Shaping a nanobody against a tRNA-modifying enzyme

The starting design is a nanobody that sits across a helix of its target, S-adenosylmethionine:tRNA-ribosyltransferase-isomerase from Rhodanobacteraceae. Every structure and every effect on binding here is a computational prediction, not a measurement.

Target sequence: MIRRADPPRQIPVFMVQLPDDELSDTIRACVLQMLGARGTGTTIDIHDAARSVALRIGCDWRDLMRPLRTVATTMIEAGILDATQGEAAVDIRHARGPVRLRLREAAPAWPD

Starting nanobody: QVQLVESGGGLVQAGGSLRLSCAASGSTSGILVKGWYRQAPGKQRELVATITSDGDTYYADSVKGRFTISRDNAKNTVYLQMNSLKPEDTAVYYCRHLVEYRYLVYWYWGQGTQVTVSS

A model of the two together, with the target as the first chain:
Amino acid sequence: MIRRADPPRQIPVFMVQLPDDELSDTIRACVLQMLGARGTGTTIDIHDAARSVALRIGCDWRDLMRPLRTVATTMIEAGILDATQGEAAVDIRHARGPVRLRLREAAPAWPD
Amino acid sequence: QVQLVESGGGLVQAGGSLRLSCAASGSTSGILVKGWYRQAPGKQRELVATITSDGDTYYADSVKGRFTISRDNAKNTVYLQMNSLKPEDTAVYYCRHLVEYRYLVYWYWGQGTQVTVSS
């Protein structure tokens, strides 16, 4: 659960102060928006995902690579995403080189 | 669940304009992407335009500059303003939204509204 924040939403000075849960939620939402906005079958480069999150929260995208890989791994384990290098599925925590993310072709049924 | 209802379709002459609406009801929290797709006879559904919860927009090349997606969050409604319509724009237009709850992701579709552009 994201803690109700008192910090202003207008001009945060440092994004490194975000709680881990709030950062994770922001990463997840941004990845889903990027993939969903361009239609089924779209892939995104993991670095572009990091840059998009960095613009939203005002930080250096390089600092987001580890949190992004962690969140993406969790989403893959939950069956929401695939990660690939070329045609091969990969463990994005340990992969070298370009990694792309994609919404998994079959989504779970609507929750109660 | 989310229910999507499109309206605003019809018959219009080439060069004309139409505005489509898509009203969302039900459990509308968690909608991350709102959008419009279309399907012409004998063709597959194709993406037309999307708008994210943050306000970012995307358009297919075939409609860029002619169509505008917008939203009214208070009414849970997304719009597609279609200008300079061409016969090639003739299709059934579908509203489609991406919804996320925790780690569950769903696409919802409306039933569609017919747009016919006469030459």

Numbering is sequential along each chain, not an antibody scheme. The nanobody's first binding loop, CDR1, rests on the helix between target Ala29 and Ala37. CDR2 meets target Gln33, Ala37, Arg38 and Arg56, while CDR3 spreads over target Arg28, Leu32, Gly36, Ile80, Leu103 and Trp110. Below, residues belong to the nanobody unless marked as the target's.

1. Q: In CDR1, Val33 lies against target Gln33, Gly36 and Ala37. What does mutating valine 33 to threonine do?

A: The variant is far inferior to the start by the score, with no reliable pose. Threonine keeps valine's shape, so its hydroxyl probably suits this nonpolar contact poorly.

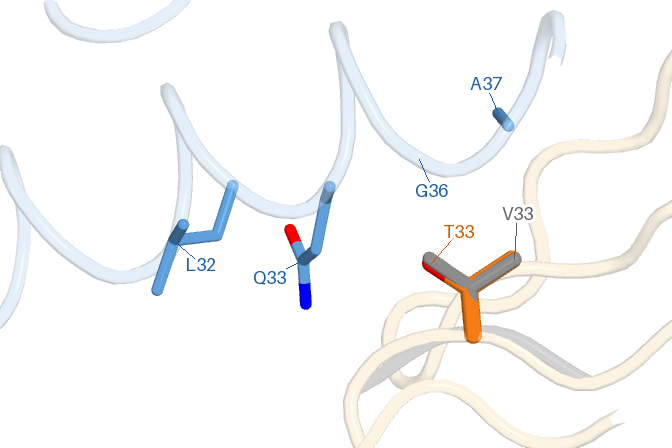
Valine 33 to threonine, overlaid on the earlier pose near target Gln33, Gly36 and Ala37, with the old side chain gray, the new orange and the target blue. Each close-up shows one of several predicted models, with close polar atoms joined by dashes; the description keeps to bonds found in a majority of the models.

2. Q: Thr57 has no steady contact, while Tyr58 touches target Arg38 and Tyr103 target Arg28. What about threonine 57 to leucine, tyrosine 58 to asparagine and tyrosine 103 to arginine?

A: The score is about level, so the start remains the current lead. The pose shifts, Asn58 hydrogen-bonds to target Ala37's backbone, and Arg103 forms a salt bridge with target Asp25 beside the like-charged target Arg28. Gains and costs may cancel.

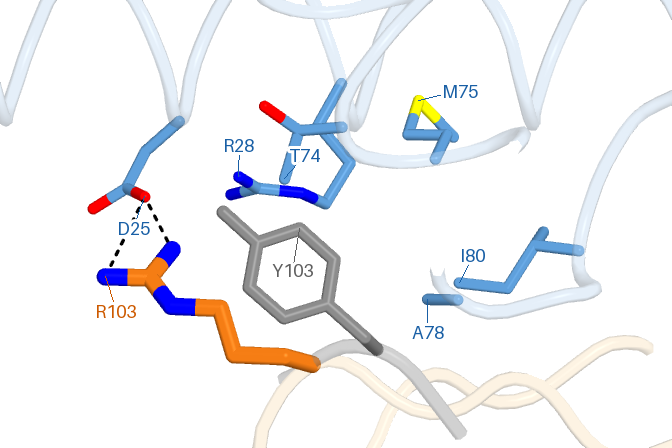
Tyrosine 103 to arginine, near target Asp25 and Arg28.

3. Q: How does valine 33 to leucine fare against target Gln33, Gly36 and Ala37?

A: It is far inferior by the score and cannot be placed confidently. Taken with threonine, this suggests the site needs both small size and nonpolar character.

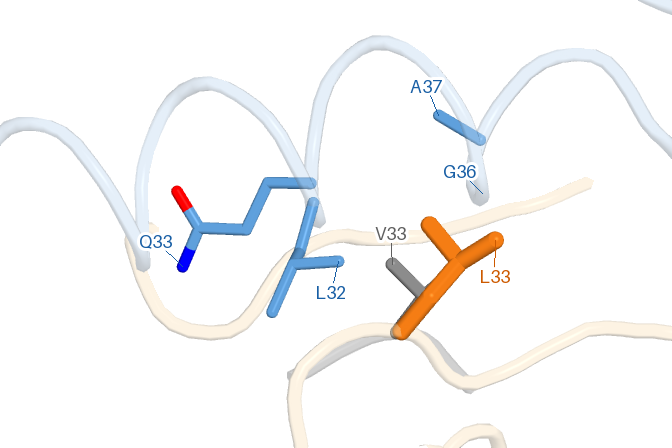
Valine 33 to leucine, overlaid on the earlier pose near target Gln33, Gly36 and Ala37.

4. Q: CDR3's Trp107 covers target Gly36 and Leu103. What follows from tryptophan 107 to glutamate?

A: By the score it is far inferior, and no dependable pose emerges. Glycine leaves room on a helix that a broad ring can fill, and a smaller, charged group probably cannot.

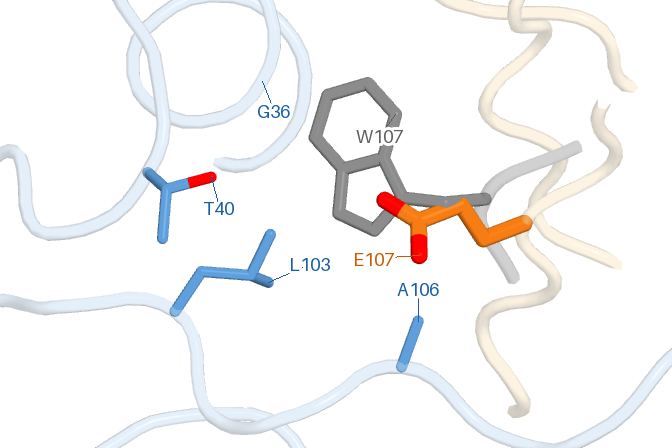
Tryptophan 107 to glutamate, near target Gly36 and Leu103.

5. Q: Tyr103 leans on target Arg28, and Leu104 has no steady partner. What of tyrosine 103 to arginine with leucine 104 to lysine?

A: The pair is superior by the score and becomes the current lead. In a shifted pose, Arg103 bridges to target Asp25 while still lying along target Arg28; Lys104 makes no steady contact. The bridge may help, but it also formed in round 2, so neither mutation earns sole credit.

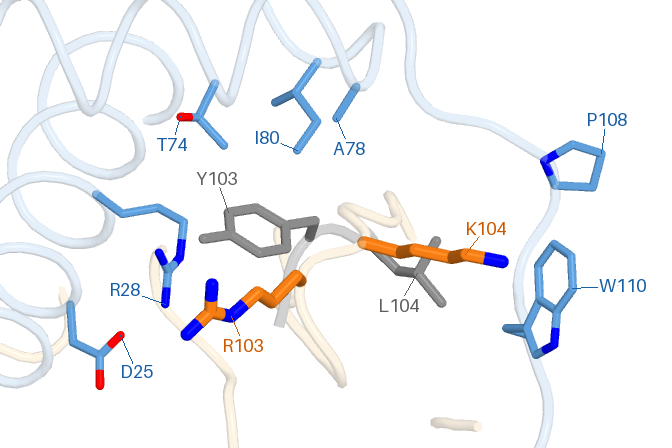
Tyrosine 103 to arginine and leucine 104 to lysine, near target Asp25, Arg28 and Trp110.

6. Q: In CDR2, Thr50 hydrogen-bonds to target Ala37's backbone, and Ser53 to target Gln33. Suppose we change threonine 50 to valine and serine 53 to leucine?

A: The result is inferior by the score. Thr52, Asp54 and the Leu53 backbone now bond to target Gln33, but Val50 has no hydroxyl for target Ala37, and Val33 and Tyr58 each lose a contact. Those losses may outweigh the gains.

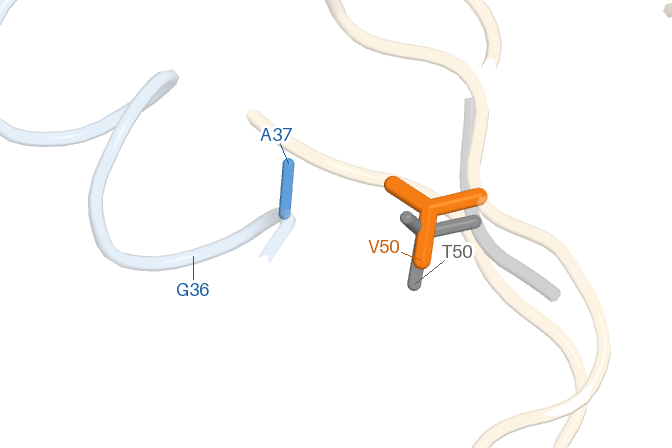
Threonine 50 to valine, near target Gly36 and Ala37.

7. Q: Leu32 and Leu98 both touch target Leu32, and the former also target Ala29. What happens with leucine 32 to phenylalanine and leucine 98 to phenylalanine?

A: This design is far inferior by the score. The pose moves, Phe32 loses target Ala29, and Phe98 and Val105 leave target Leu32, the ring meeting target Leu103 instead. Two rings probably crowd this hydrophobic cluster.

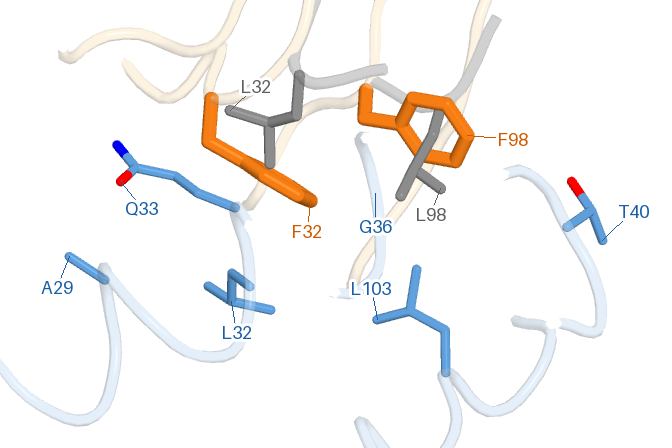
Leucines 32 and 98 to phenylalanine, near target Ala29, Leu32 and Leu103.

8. Q: Leu32 sits on target Ala29 and Leu32, and Thr50 bonds to target Ala37. How do leucine 32 to isoleucine and threonine 50 to valine do?

A: They are far inferior by the score, leaving the pose uncertain. Altered branching, the missing hydroxyl or both could be responsible.

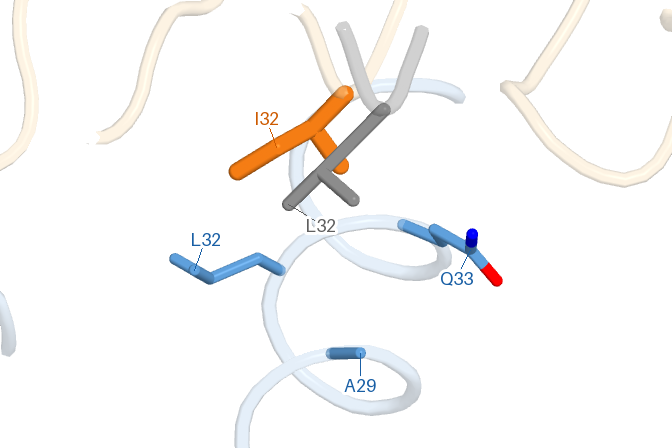
Leucine 32 to isoleucine, near target Ala29, Leu32 and Gln33.

9. Q: Thr52 touches target Gln33, and Leu98 target Leu32. What comes of threonine 52 to valine and leucine 98 to asparagine?

A: The score marks this as far inferior, and no convincing complex forms. A polar amide may disrupt the leucine cluster, though Val52 could share the blame.

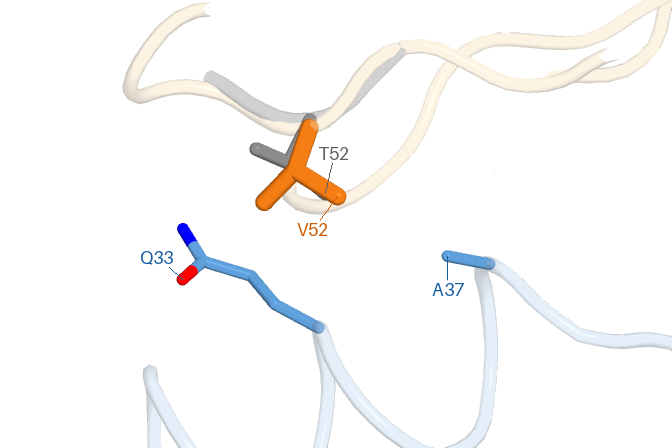
Threonine 52 to valine, overlaid on the earlier pose near target Gln33 and Ala37.

10. Q: Tyr101 now lacks a steady partner, Arg103 pairs with target Asp25, and Val105 touches target Leu32 and Ile80. What about tyrosine 101 to histidine, arginine 103 to tyrosine and valine 105 to glutamate?

A: The trio is far inferior by the score, without a trustworthy pose. Tyr103 was workable earlier, so suspicion falls on putting a charge against two hydrophobic residues.

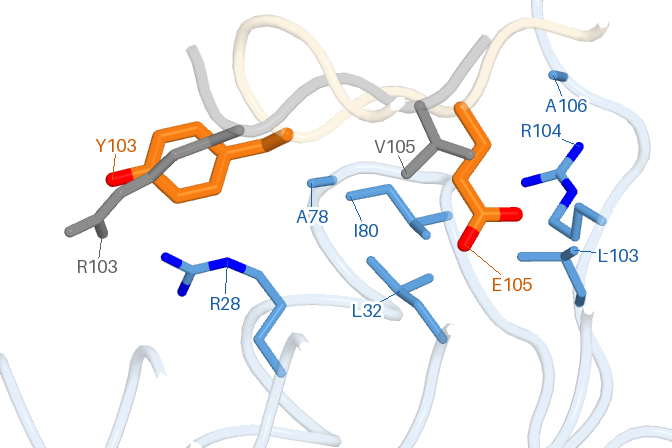
Valine 105 to glutamate and arginine 103 to tyrosine, overlaid on the earlier pose near target Arg28, Leu32 and Ile80.

11. Q: Thr50 bonds to target Ala37, and Arg103 to target Asp25. What do threonine 50 to tryptophan and arginine 103 to tryptophan bring?

A: They give a design far inferior by the score, with its placement unresolved. Both polar links are presumably lost, and position 50 may lack room for a ring.

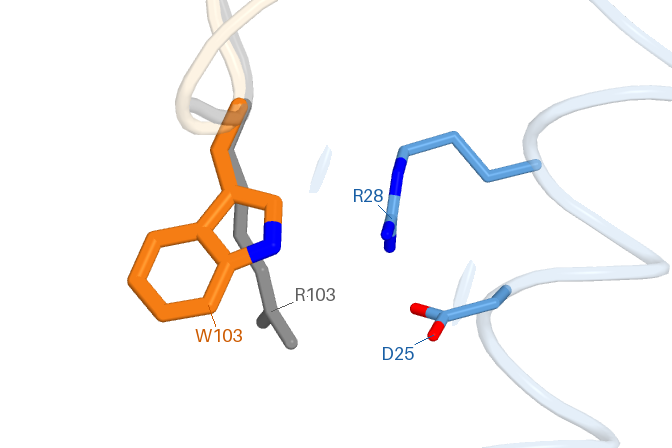
Arginine 103 to tryptophan, overlaid on the earlier pose near target Asp25 and Arg28.

12. Q: Ser53 hydrogen-bonds to target Gln33. What does serine 53 to tyrosine do by itself?

A: It is superior by the score and joins the current lead. Tyr53 bonds to target Gln33 through its backbone, and Thr52 and Asp54 add further bonds to that amide. Leu53 accompanied the same network, so replacing serine may let the loop settle around the glutamine.

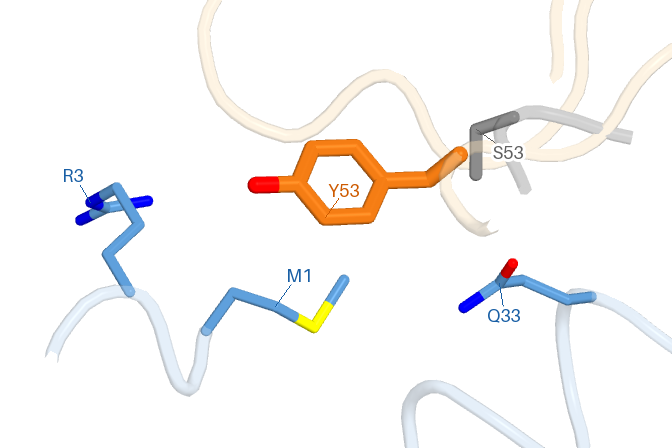
Serine 53 to tyrosine, near target Met1, Arg3 and Gln33.

13. Q: Glu100 and Val105 both touch target Leu32, and Val105 also target Ile80. How about glutamate 100 to tyrosine and valine 105 to tyrosine?

A: By the score, the variant is far inferior. Tyr100 bonds to target Asp25 and Tyr105 reaches target Ala107, but the pose shifts and CDR2 loses bonds to target Gln33. The added bulk may lever that loop away.

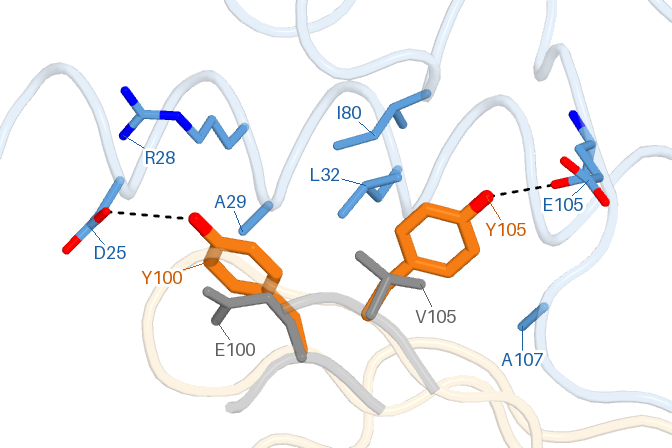
Glutamate 100 and valine 105 to tyrosine, with the old binder overlaid on the new pose near target Asp25, Leu32 and Ile80.

14. Q: Thr50 holds target Ala37, and Trp107 covers target Gly36 and Leu103. What follows from threonine 50 to leucine and tryptophan 107 to valine?

A: The pair is far inferior by the score and finds no firm pose. Hydrophobicity alone seems not to replace a hydroxyl and a broad ring.

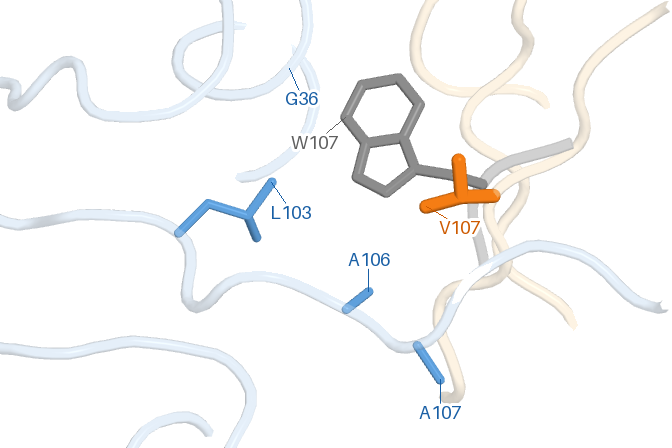
Tryptophan 107 to valine, overlaid on the earlier pose near target Gly36 and Leu103.

15. Q: Tyr53 bonds to target Gln33, Thr57 has no steady contact, and Arg103 now just lies along target Arg28. What of tyrosine 53 to serine, threonine 57 to leucine and arginine 103 to tyrosine?

A: This combination is inferior by the score. Tyr103 keeps target Arg28 and Trp107 gains target Glu105. Ser53 bonds to target Gln33, but Thr52 and Asp54 stop doing so, which plausibly explains the drop.

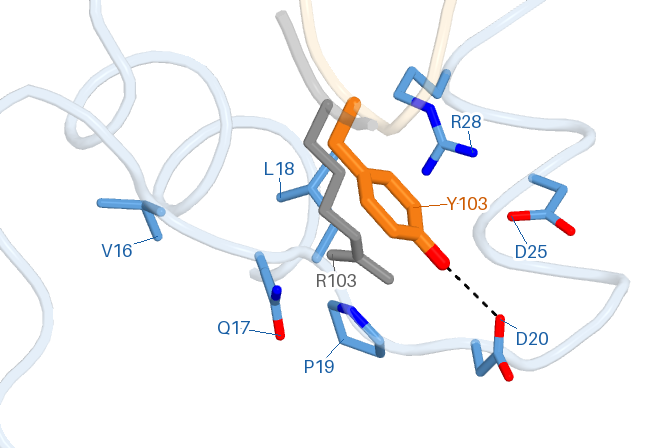
Arginine 103 to tyrosine, near target Asp25 and Arg28.

16. Q: Leu98 meets target Leu32, and Arg103 target Arg28. What happens with leucine 98 to tyrosine and arginine 103 to aspartate?

A: The outcome is far inferior by the score, with no credible pose. Tyrosine may crowd the cluster, and aspartate may be repelled by target Asp25.

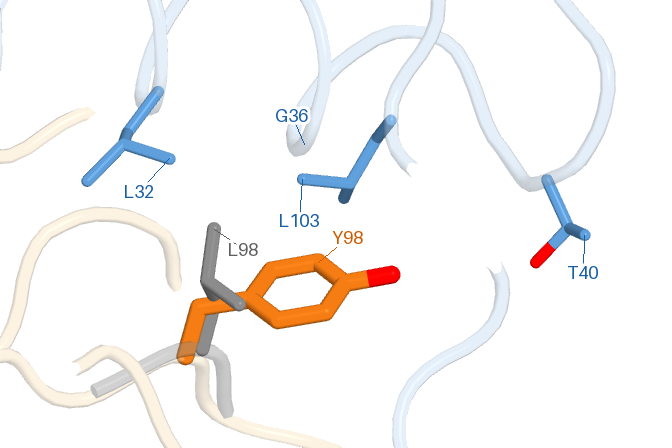
Leucine 98 to tyrosine, overlaid on the earlier pose near target Leu32, Gly36 and Leu103.

17. Q: Thr52 bonds to target Gln33, while Tyr106 only grazes target Trp110. How do threonine 52 to alanine and tyrosine 106 to valine fare?

A: They are far inferior by the score. Val106 touches target Ala109. Ala52 still touches target Gln33 but without a hydrogen bond, and the backbone bonds from Tyr53 and Asp54 vanish too, suggesting that threonine supports the network.

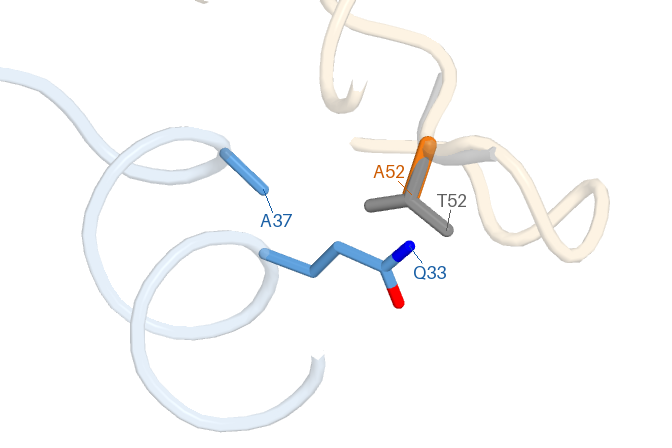
Threonine 52 to alanine, near target Gln33 and Ala37.

18. Q: Thr57 has no steady partner, Glu100 touches target Leu32, and Tyr108 target Ala109 and Trp110. What about threonine 57 to leucine, glutamate 100 to aspartate and tyrosine 108 to leucine?

A: The trio is superior by the score, and the current lead takes all three. The pose shifts: Asp100 forms a salt bridge with target Arg28, Arg103 gains a backbone hydrogen bond there, and Trp109 meets target Trp110. Neither leucine makes steady contact. The shorter acid may fit better, but its effect is not isolated.

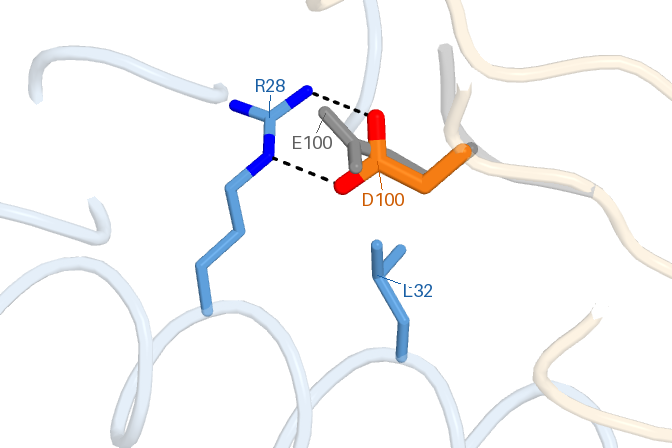
Glutamate 100 to aspartate, near target Arg28 and Leu32.

19. Q: Tyr53 bonds to target Gln33, Tyr58 touches target Ala37 and Arg38, and Leu98 target Leu32. What do tyrosine 53 to serine, tyrosine 58 to asparagine and leucine 98 to phenylalanine do?

A: The variant is inferior by the score. In a shifted pose, Asn58 bonds to target Ala37's backbone and Phe98 adds target Gly36 and Leu103. Ser53 bonds to target Gln33, yet the surrounding network thins again, a likely cost.

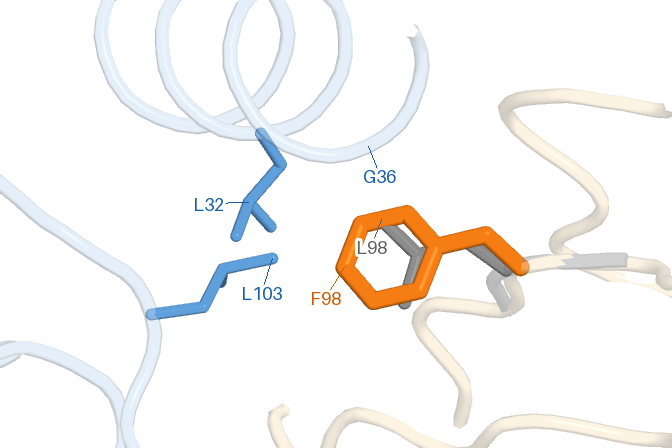
Leucine 98 to phenylalanine, near target Leu32, Gly36 and Leu103.

The best design comes from round 18 and carries Tyr53, Leu57, Asp100, Arg103, Lys104 and Leu108. It is far superior to the start by the score, with a confidently predicted interface.

Final nanobody: QVQLVESGGGLVQAGGSLRLSCAASGSTSGILVKGWYRQAPGKQRELVATITYDGDLYYADSVKGRFTISRDNAKNTVYLQMNSLKPEDTAVYYCRHLVDYRRKVYWLWGQGTQVTVSS

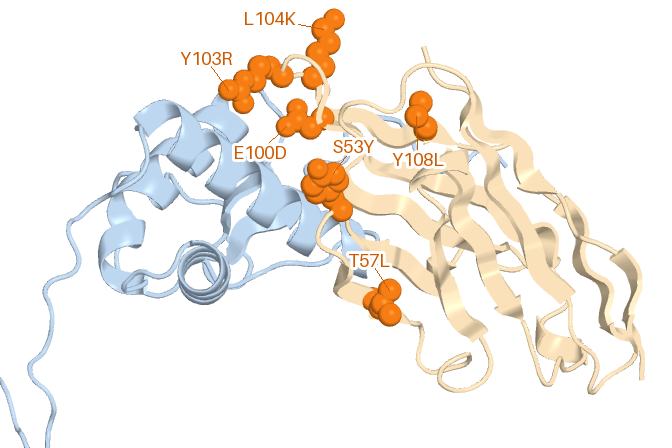
The final complex, with the target pale blue, the nanobody pale orange and side chains changed from the start as orange spheres.

What does this target want? The predictions favor a close nonpolar fit along its helix: small Val33 by target Gly36, broad Trp107 over the same glycine, and Leu32, Leu98 and Val105 around target Leu32. They favor polar partners alongside, with Thr50's hydroxyl on target Ala37's backbone and Thr52, Tyr53 and Asp54 gathered around target Gln33. At the edges, Asp54, Asp100 and Arg103 offer opposite charges to target Arg56, Arg28 and Asp25, respectively.

The predictions disfavor threonine or leucine at position 33, glutamate at 107 and serine in place of Tyr53. Designs that lose the hydroxyl at 50 or 52, or put rings or polar groups into the leucine cluster, also fall behind, although that evidence comes from combined mutations.